An arginine on one helix of the target, an OsmC-like protein from Dacrymycetaceae, offers a positive charge beside a largely nonpolar surface and an exposed strand edge. The binder is a 74-residue minibinder. Structures and outcomes here all come from prediction, with nothing measured in the lab.

Target: MVPPKELGGKGDGHNPEQLFAIGYAACFLGAFRLAAARSHVKLPDTTTVESHVGLGPYGPGFAIAVELNVTVPGKESEKEVVEAAAHTAHNEICPYSNATRGNVDVKLNVKFA

Starting binder: SSLEAIVILPNDGGEMSEEEFEELVEAAAELLEAMGYDVTIEDLDDDDDDDVTIARLTATRDGDTQIVILILPG

The binder's first strand pairs with target Thr47, Val49 and Ser51. Its helix lies against target Leu19 and Ile22, and its Asp64 forms a salt bridge with that arginine, Arg33. Each mutant is compared with the baseline, the best design so far.

Per the model, Leu3Pro + Asp50Pro probably impairs recognition of the target severely. Binder Leu3 rests against target Leu29, Arg33, Leu43 and Asp45; the shorter proline gives up Arg33 and Leu43 and picks up Thr47. Binder Asp64 and Gln66 also lose some packing. Position 50 makes no lasting contact either way, though proline there could strain the fold.

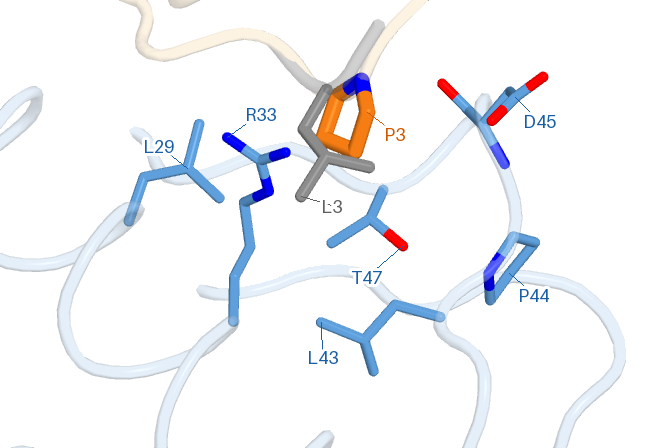
Leu3Pro near target Leu29, Arg33 and Leu43, with the old side chain gray, the new one orange and target residues blue. Each close-up shows one of several predicted models, with close polar atoms joined by dashes; a bond that most other predictions lack is treated as absent in the text.

Next is Leu9Phe + Gln66Met, which is predicted to hurt binding badly. Binder Leu9 lies against target Gln18, while Gln66 contacts target Leu29 and hydrogen-bonds to the Ala26 backbone. Methionine cannot donate that bond, but the mutant has no reliable placement, so the cause stays open.

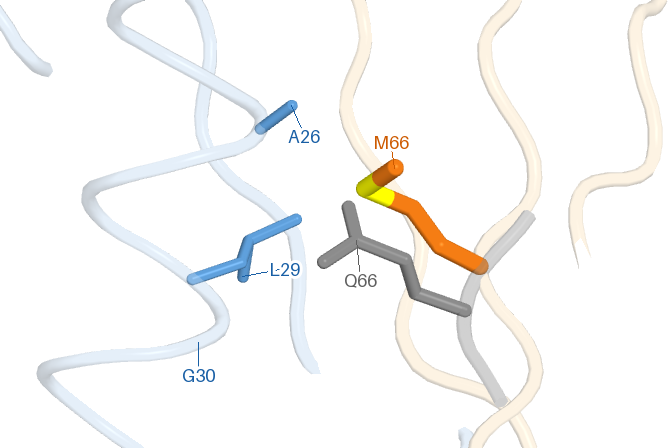
Gln66Met beside target Ala26, Leu29 and Gly30.

The Ser2Leu + Leu9Phe mutant is judged far worse in predicted binding, again without a dependable pose. Binder Ser2 only grazes target Asp45, so suspicion falls on the recurring phenylalanine, whose rigid ring may suit target Gln18 less well than leucine.

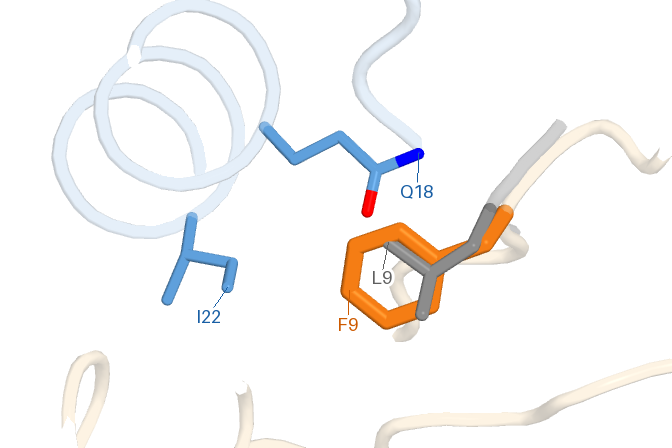
Leu9Phe beside target Gln18 and Ile22.

Modeled here is Leu3Phe + Glu4Lys + Ala5Val, and it appears to impair binding greatly. Phe3 trades target Asp45 for Thr47, and Val5 reaches beyond Ala25 to Ala26 and Leu29. However, position 4 loses its backbone hydrogen bonds to target Thr47 and Val49, and binder Thr65 its bond to Arg33. The added bulk may pry the strands apart.

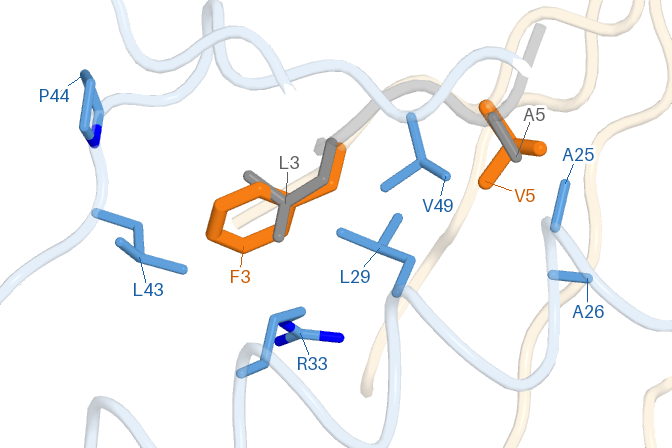
Leu3Phe and Ala5Val among target Ala25, Ala26, Leu29 and Arg33.

There is reason to expect that Ser2Leu + Glu4Gln + Asp64Glu leaves binding about the same. Leu2 still skims target Asp45, Gln4 keeps the strand pairing, and the longer Glu64 preserves the salt bridge to Arg33. Binder Ala27 gains contact with target His14, but the starting design remains the baseline.

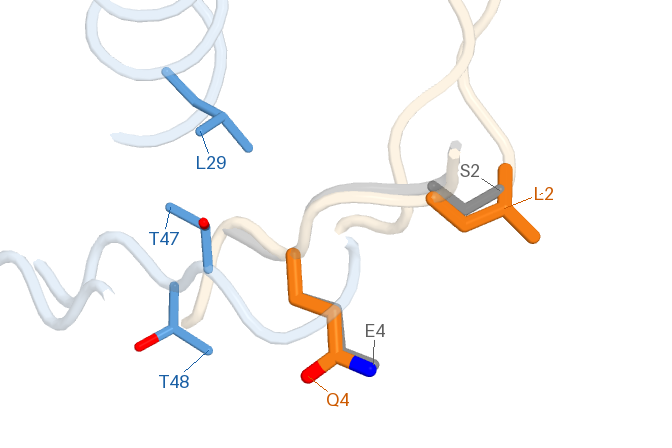
Glu4Gln and Ser2Leu, with target Leu29, Thr47 and Thr48.

For Ser2Arg + Ala27Trp + Val68Phe, the predicted call is far worse, with no trustworthy pose. Binder Ala27 sits against target Leu19, and Val68 brushes Ile22 and Ala26. Large aromatic rings plausibly overfill these spaces.

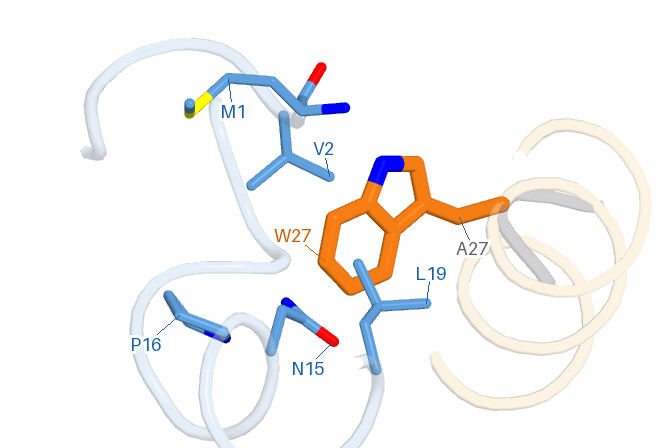
Ala27Trp laid onto the earlier pose, near target Asn15, Pro16 and Leu19.

Per the model, Leu3Glu + Leu24Gln + Asp64Ile probably weakens recognition sharply, and placement becomes uncertain. Binder Leu24 normally covers target His14, Gln18, Leu19 and Ile22. The mutant turns both interface leucines polar and removes the acid paired with Arg33, any of which could be costly.

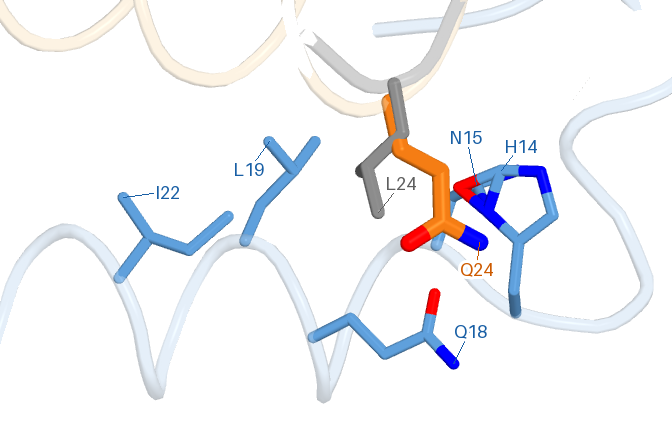
Leu24Gln laid onto the earlier pose, near target His14, Gln18, Leu19 and Ile22.

Consider Glu20Lys + Ala28Met, which is expected to hurt binding greatly. No convincing complex emerges. Binder Glu20 hardly reaches target His14, whereas Ala28 sits directly against Ile22, where a long methionine may not fit.

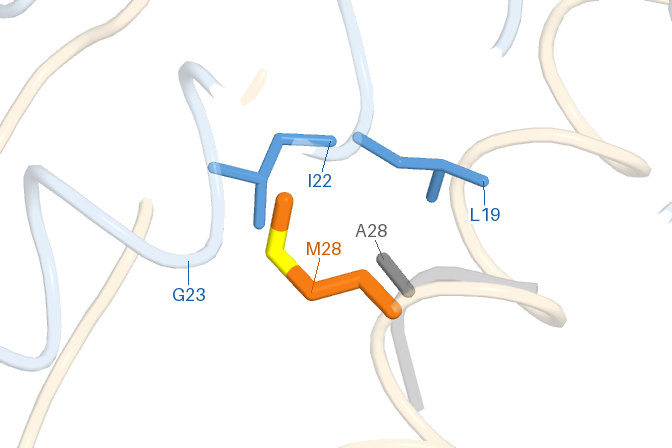
Ala28Met laid onto the earlier pose, near target Leu19, Ile22 and Gly23.

The Ser1Ala + Leu9Tyr + Tyr37Gln mutant comes out far below the baseline in predicted binding, with its position unresolved. Binder Ser1 lightly touches target Arg33 and Asp45, and Tyr37 grazes Ala26. Another ring facing target Gln18 is one suspect, though losing Tyr37 could also unsettle the binder.

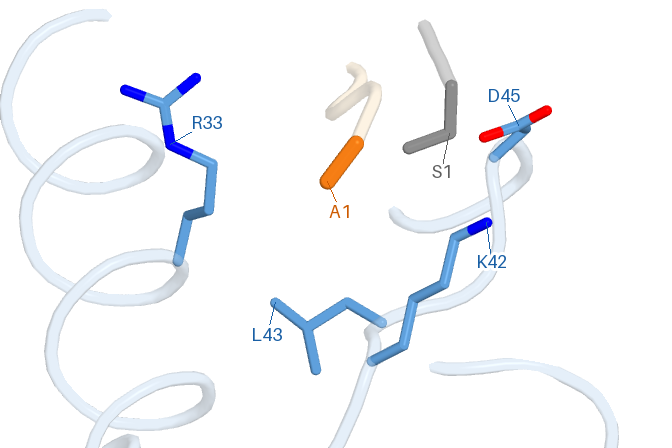
Ser1Ala near target Arg33, Lys42 and Asp45.

With Ser2Thr + Val7Ile + Glu23Leu, modeled binding appears much impaired and no firm pose is found. Binder Ser2 and Glu23 are peripheral, while Val7 nestles against target Ala21 and Ile22. Even one extra carbon may crowd that spot, though the replacement is not tested alone.

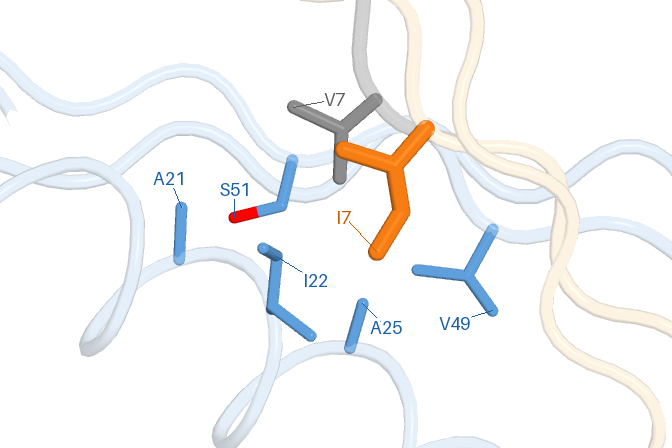
Val7Ile among target Ala21, Ile22 and Val49.

There is reason to expect that Leu3Gln + Ala28Gly makes binding much weaker; the model cannot place it reliably. Glutamine brings a polar amide to where leucine met target Leu29 and Leu43. Glycine removes the methyl group against target Ile22 and tends to loosen helices.

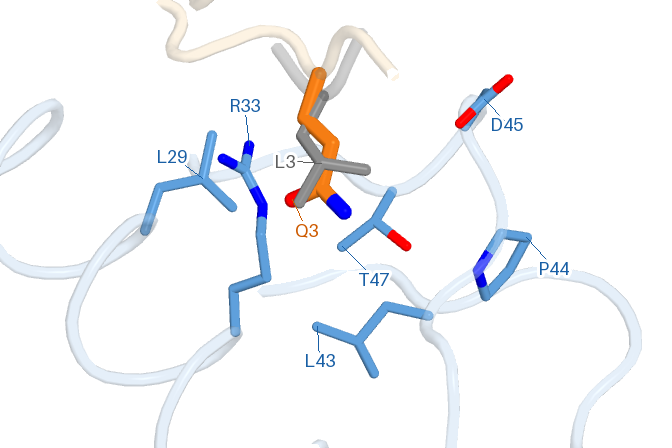
Leu3Gln near target Leu29, Arg33 and Leu43.

For Glu4Lys + Met16Val + Gln66Val, the predicted call is worse. This time Lys4 keeps the strand pairing and adds a hydrogen bond to the target Asp45 backbone. Val66, however, loses the bond to Ala26 and the contact with Leu29, and Val16 no longer brushes Gln18. Binder Leu3 and Leu9 also slip from target Asp45 and Gln18, respectively. Together these losses seem to outweigh the new bond.

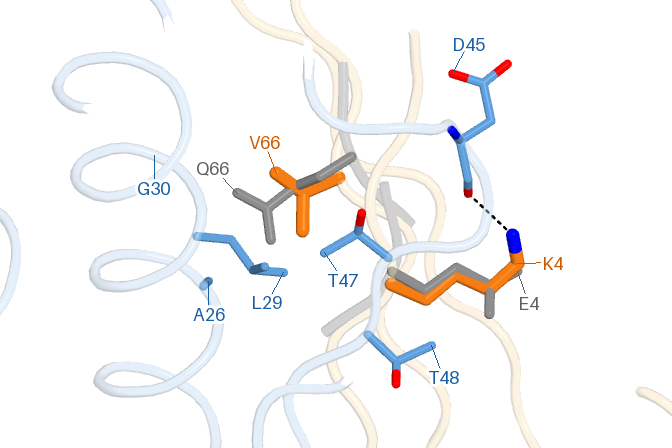
Glu4Lys and Gln66Val, with target Ala26, Leu29, Asp45 and Thr47.

Per the model, Glu4Gln + Leu70Ile probably enhances recognition of the target. Gln4 retains the backbone bonds to target Thr47 and Val49, Ile70 meets Ile22 as leucine did, and binder Ala5 now also contacts target Ala26. Isoleucine favors strands and may settle the sheet more snugly, but neither replacement is isolated. This mutant becomes the baseline.

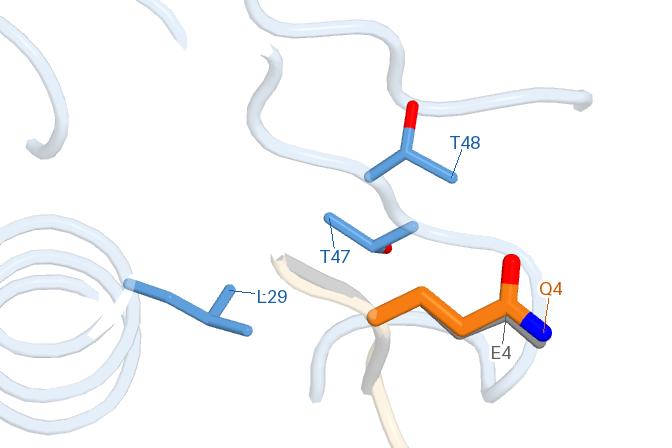
Glu4Gln beside target Leu29, Thr47 and Thr48.

Now take Leu3Pro + Leu9Phe + Gln66Met, which is predicted to hurt binding. Pro3 loses target Leu43, and Met66 stays against Ala26 and Leu29 without the hydrogen bond. Phe9 still meets target Gln18, but neighboring binder Pro10 no longer does, suggesting that the ring shifts this loop.

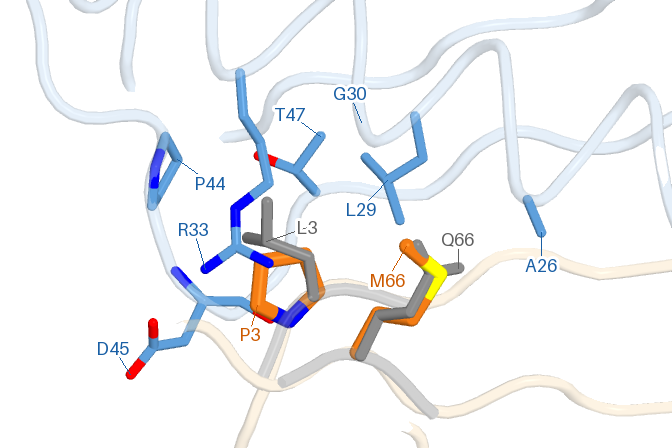
Leu3Pro and Gln66Met, with target Ala26, Leu29, Arg33 and Asp45.

The Leu3Pro + Leu9Phe mutant is judged far worse than the baseline in predicted binding and lacks a credible pose. It keeps the binder's Gln66, the donor to target Ala26, yet fares worse than the version with methionine. The contacts do not explain this, but losing that bond cannot be the whole problem.

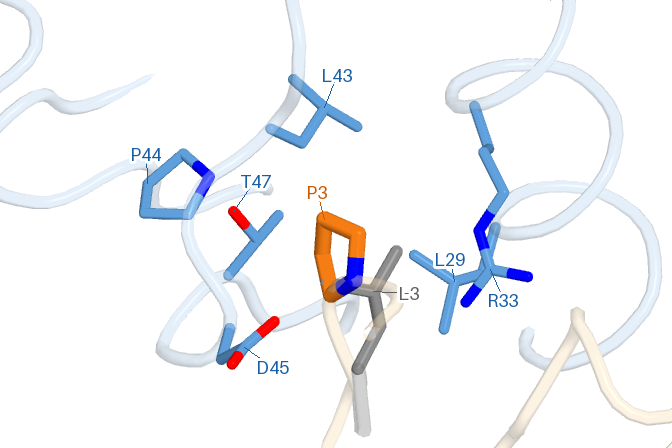
Leu3Pro laid onto the earlier pose, near target Leu29, Arg33 and Asp45.

Modeled next is Ile6Leu + Ala28Gly + Thr65Val, which appears to impair binding severely and leaves the docking uncertain. Binder Ile6 lies against target Thr48 and Glu50 and pairs with Val49 and Ser51; leucine favors strands less. Gly28 again removes the methyl facing Ile22. Thr65 bonds to target Arg33 through its backbone, which valine could in principle preserve.

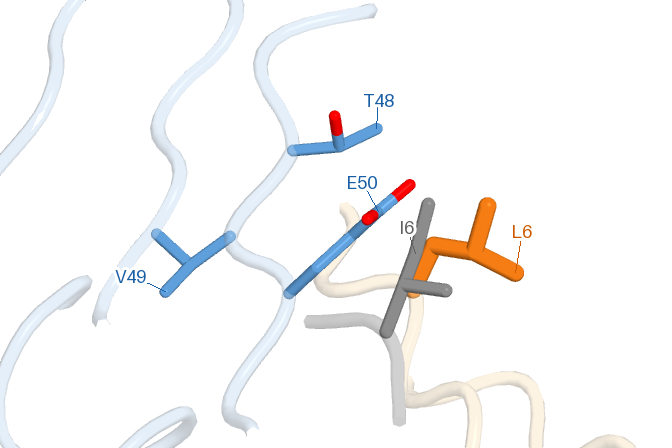
Ile6Leu beside target Thr48, Val49 and Glu50.

There is reason to expect that Ser2Leu + Leu3Pro + Asp64Glu makes binding stronger, and it becomes the baseline. Leu2 only skims target Asp45, and Glu64 keeps the salt bridge. Pro3 exchanges target Leu43 for Thr47 while holding Leu29, Asp45 and, unlike in the first mutant, Arg33. Proline may steady the approach to the strand, but its earlier showings suggest that any benefit depends on the accompanying replacements.

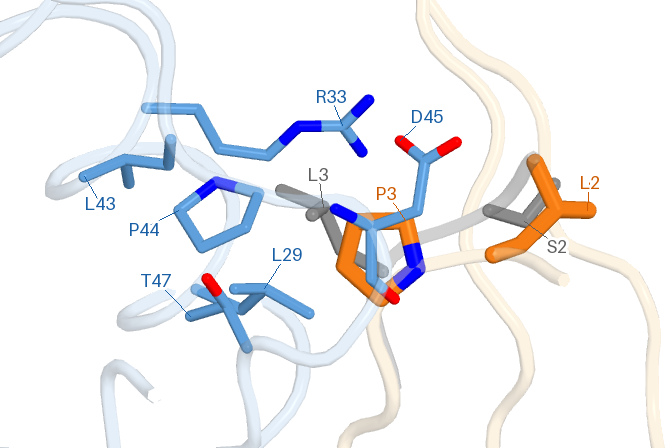
Leu3Pro and Ser2Leu, with target Leu29, Arg33, Asp45 and Thr47.

This last mutant is the best overall, carrying Ser2Leu + Leu3Pro + Glu4Gln + Asp64Glu + Leu70Ile. Its modeled interface is confident, and its predicted binding is far better than at the start.

Final binder: SLPQAIVILPNDGGEMSEEEFEELVEAAAELLEAMGYDVTIEDLDDDDDDDVTIARLTATRDGETQIVIIILPG

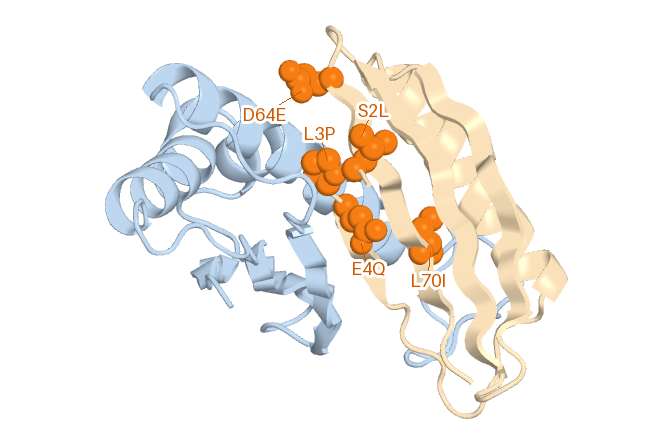
The final complex, with the target pale blue, the binder pale orange and side chains that differ from the start as orange spheres.

For this target, the predictions favor a binder whose positions 4 and 6 pair through the backbone with target Thr47, Val49 and Ser51, here using glutamine and isoleucine. Against the target's helix they favor compact nonpolar side chains: alanine at binder positions 5, 27 and 28, valine at 7, leucine at 24 and isoleucine at 70. Position 3 takes leucine or, in the right company, proline against target Leu29. The favored polar anchors are an acid at 64 for target Arg33, the backbone of 65 for the same arginine, and glutamine at 66 for the Ala26 backbone.

The predictions disfavor aromatic rings in place of binder Leu9, extra bulk at the close-fitting positions, glycine at 28, and polar replacements at 3 or 24. Because every mutant combines replacements, these preferences are inferred from patterns rather than established one residue at a time.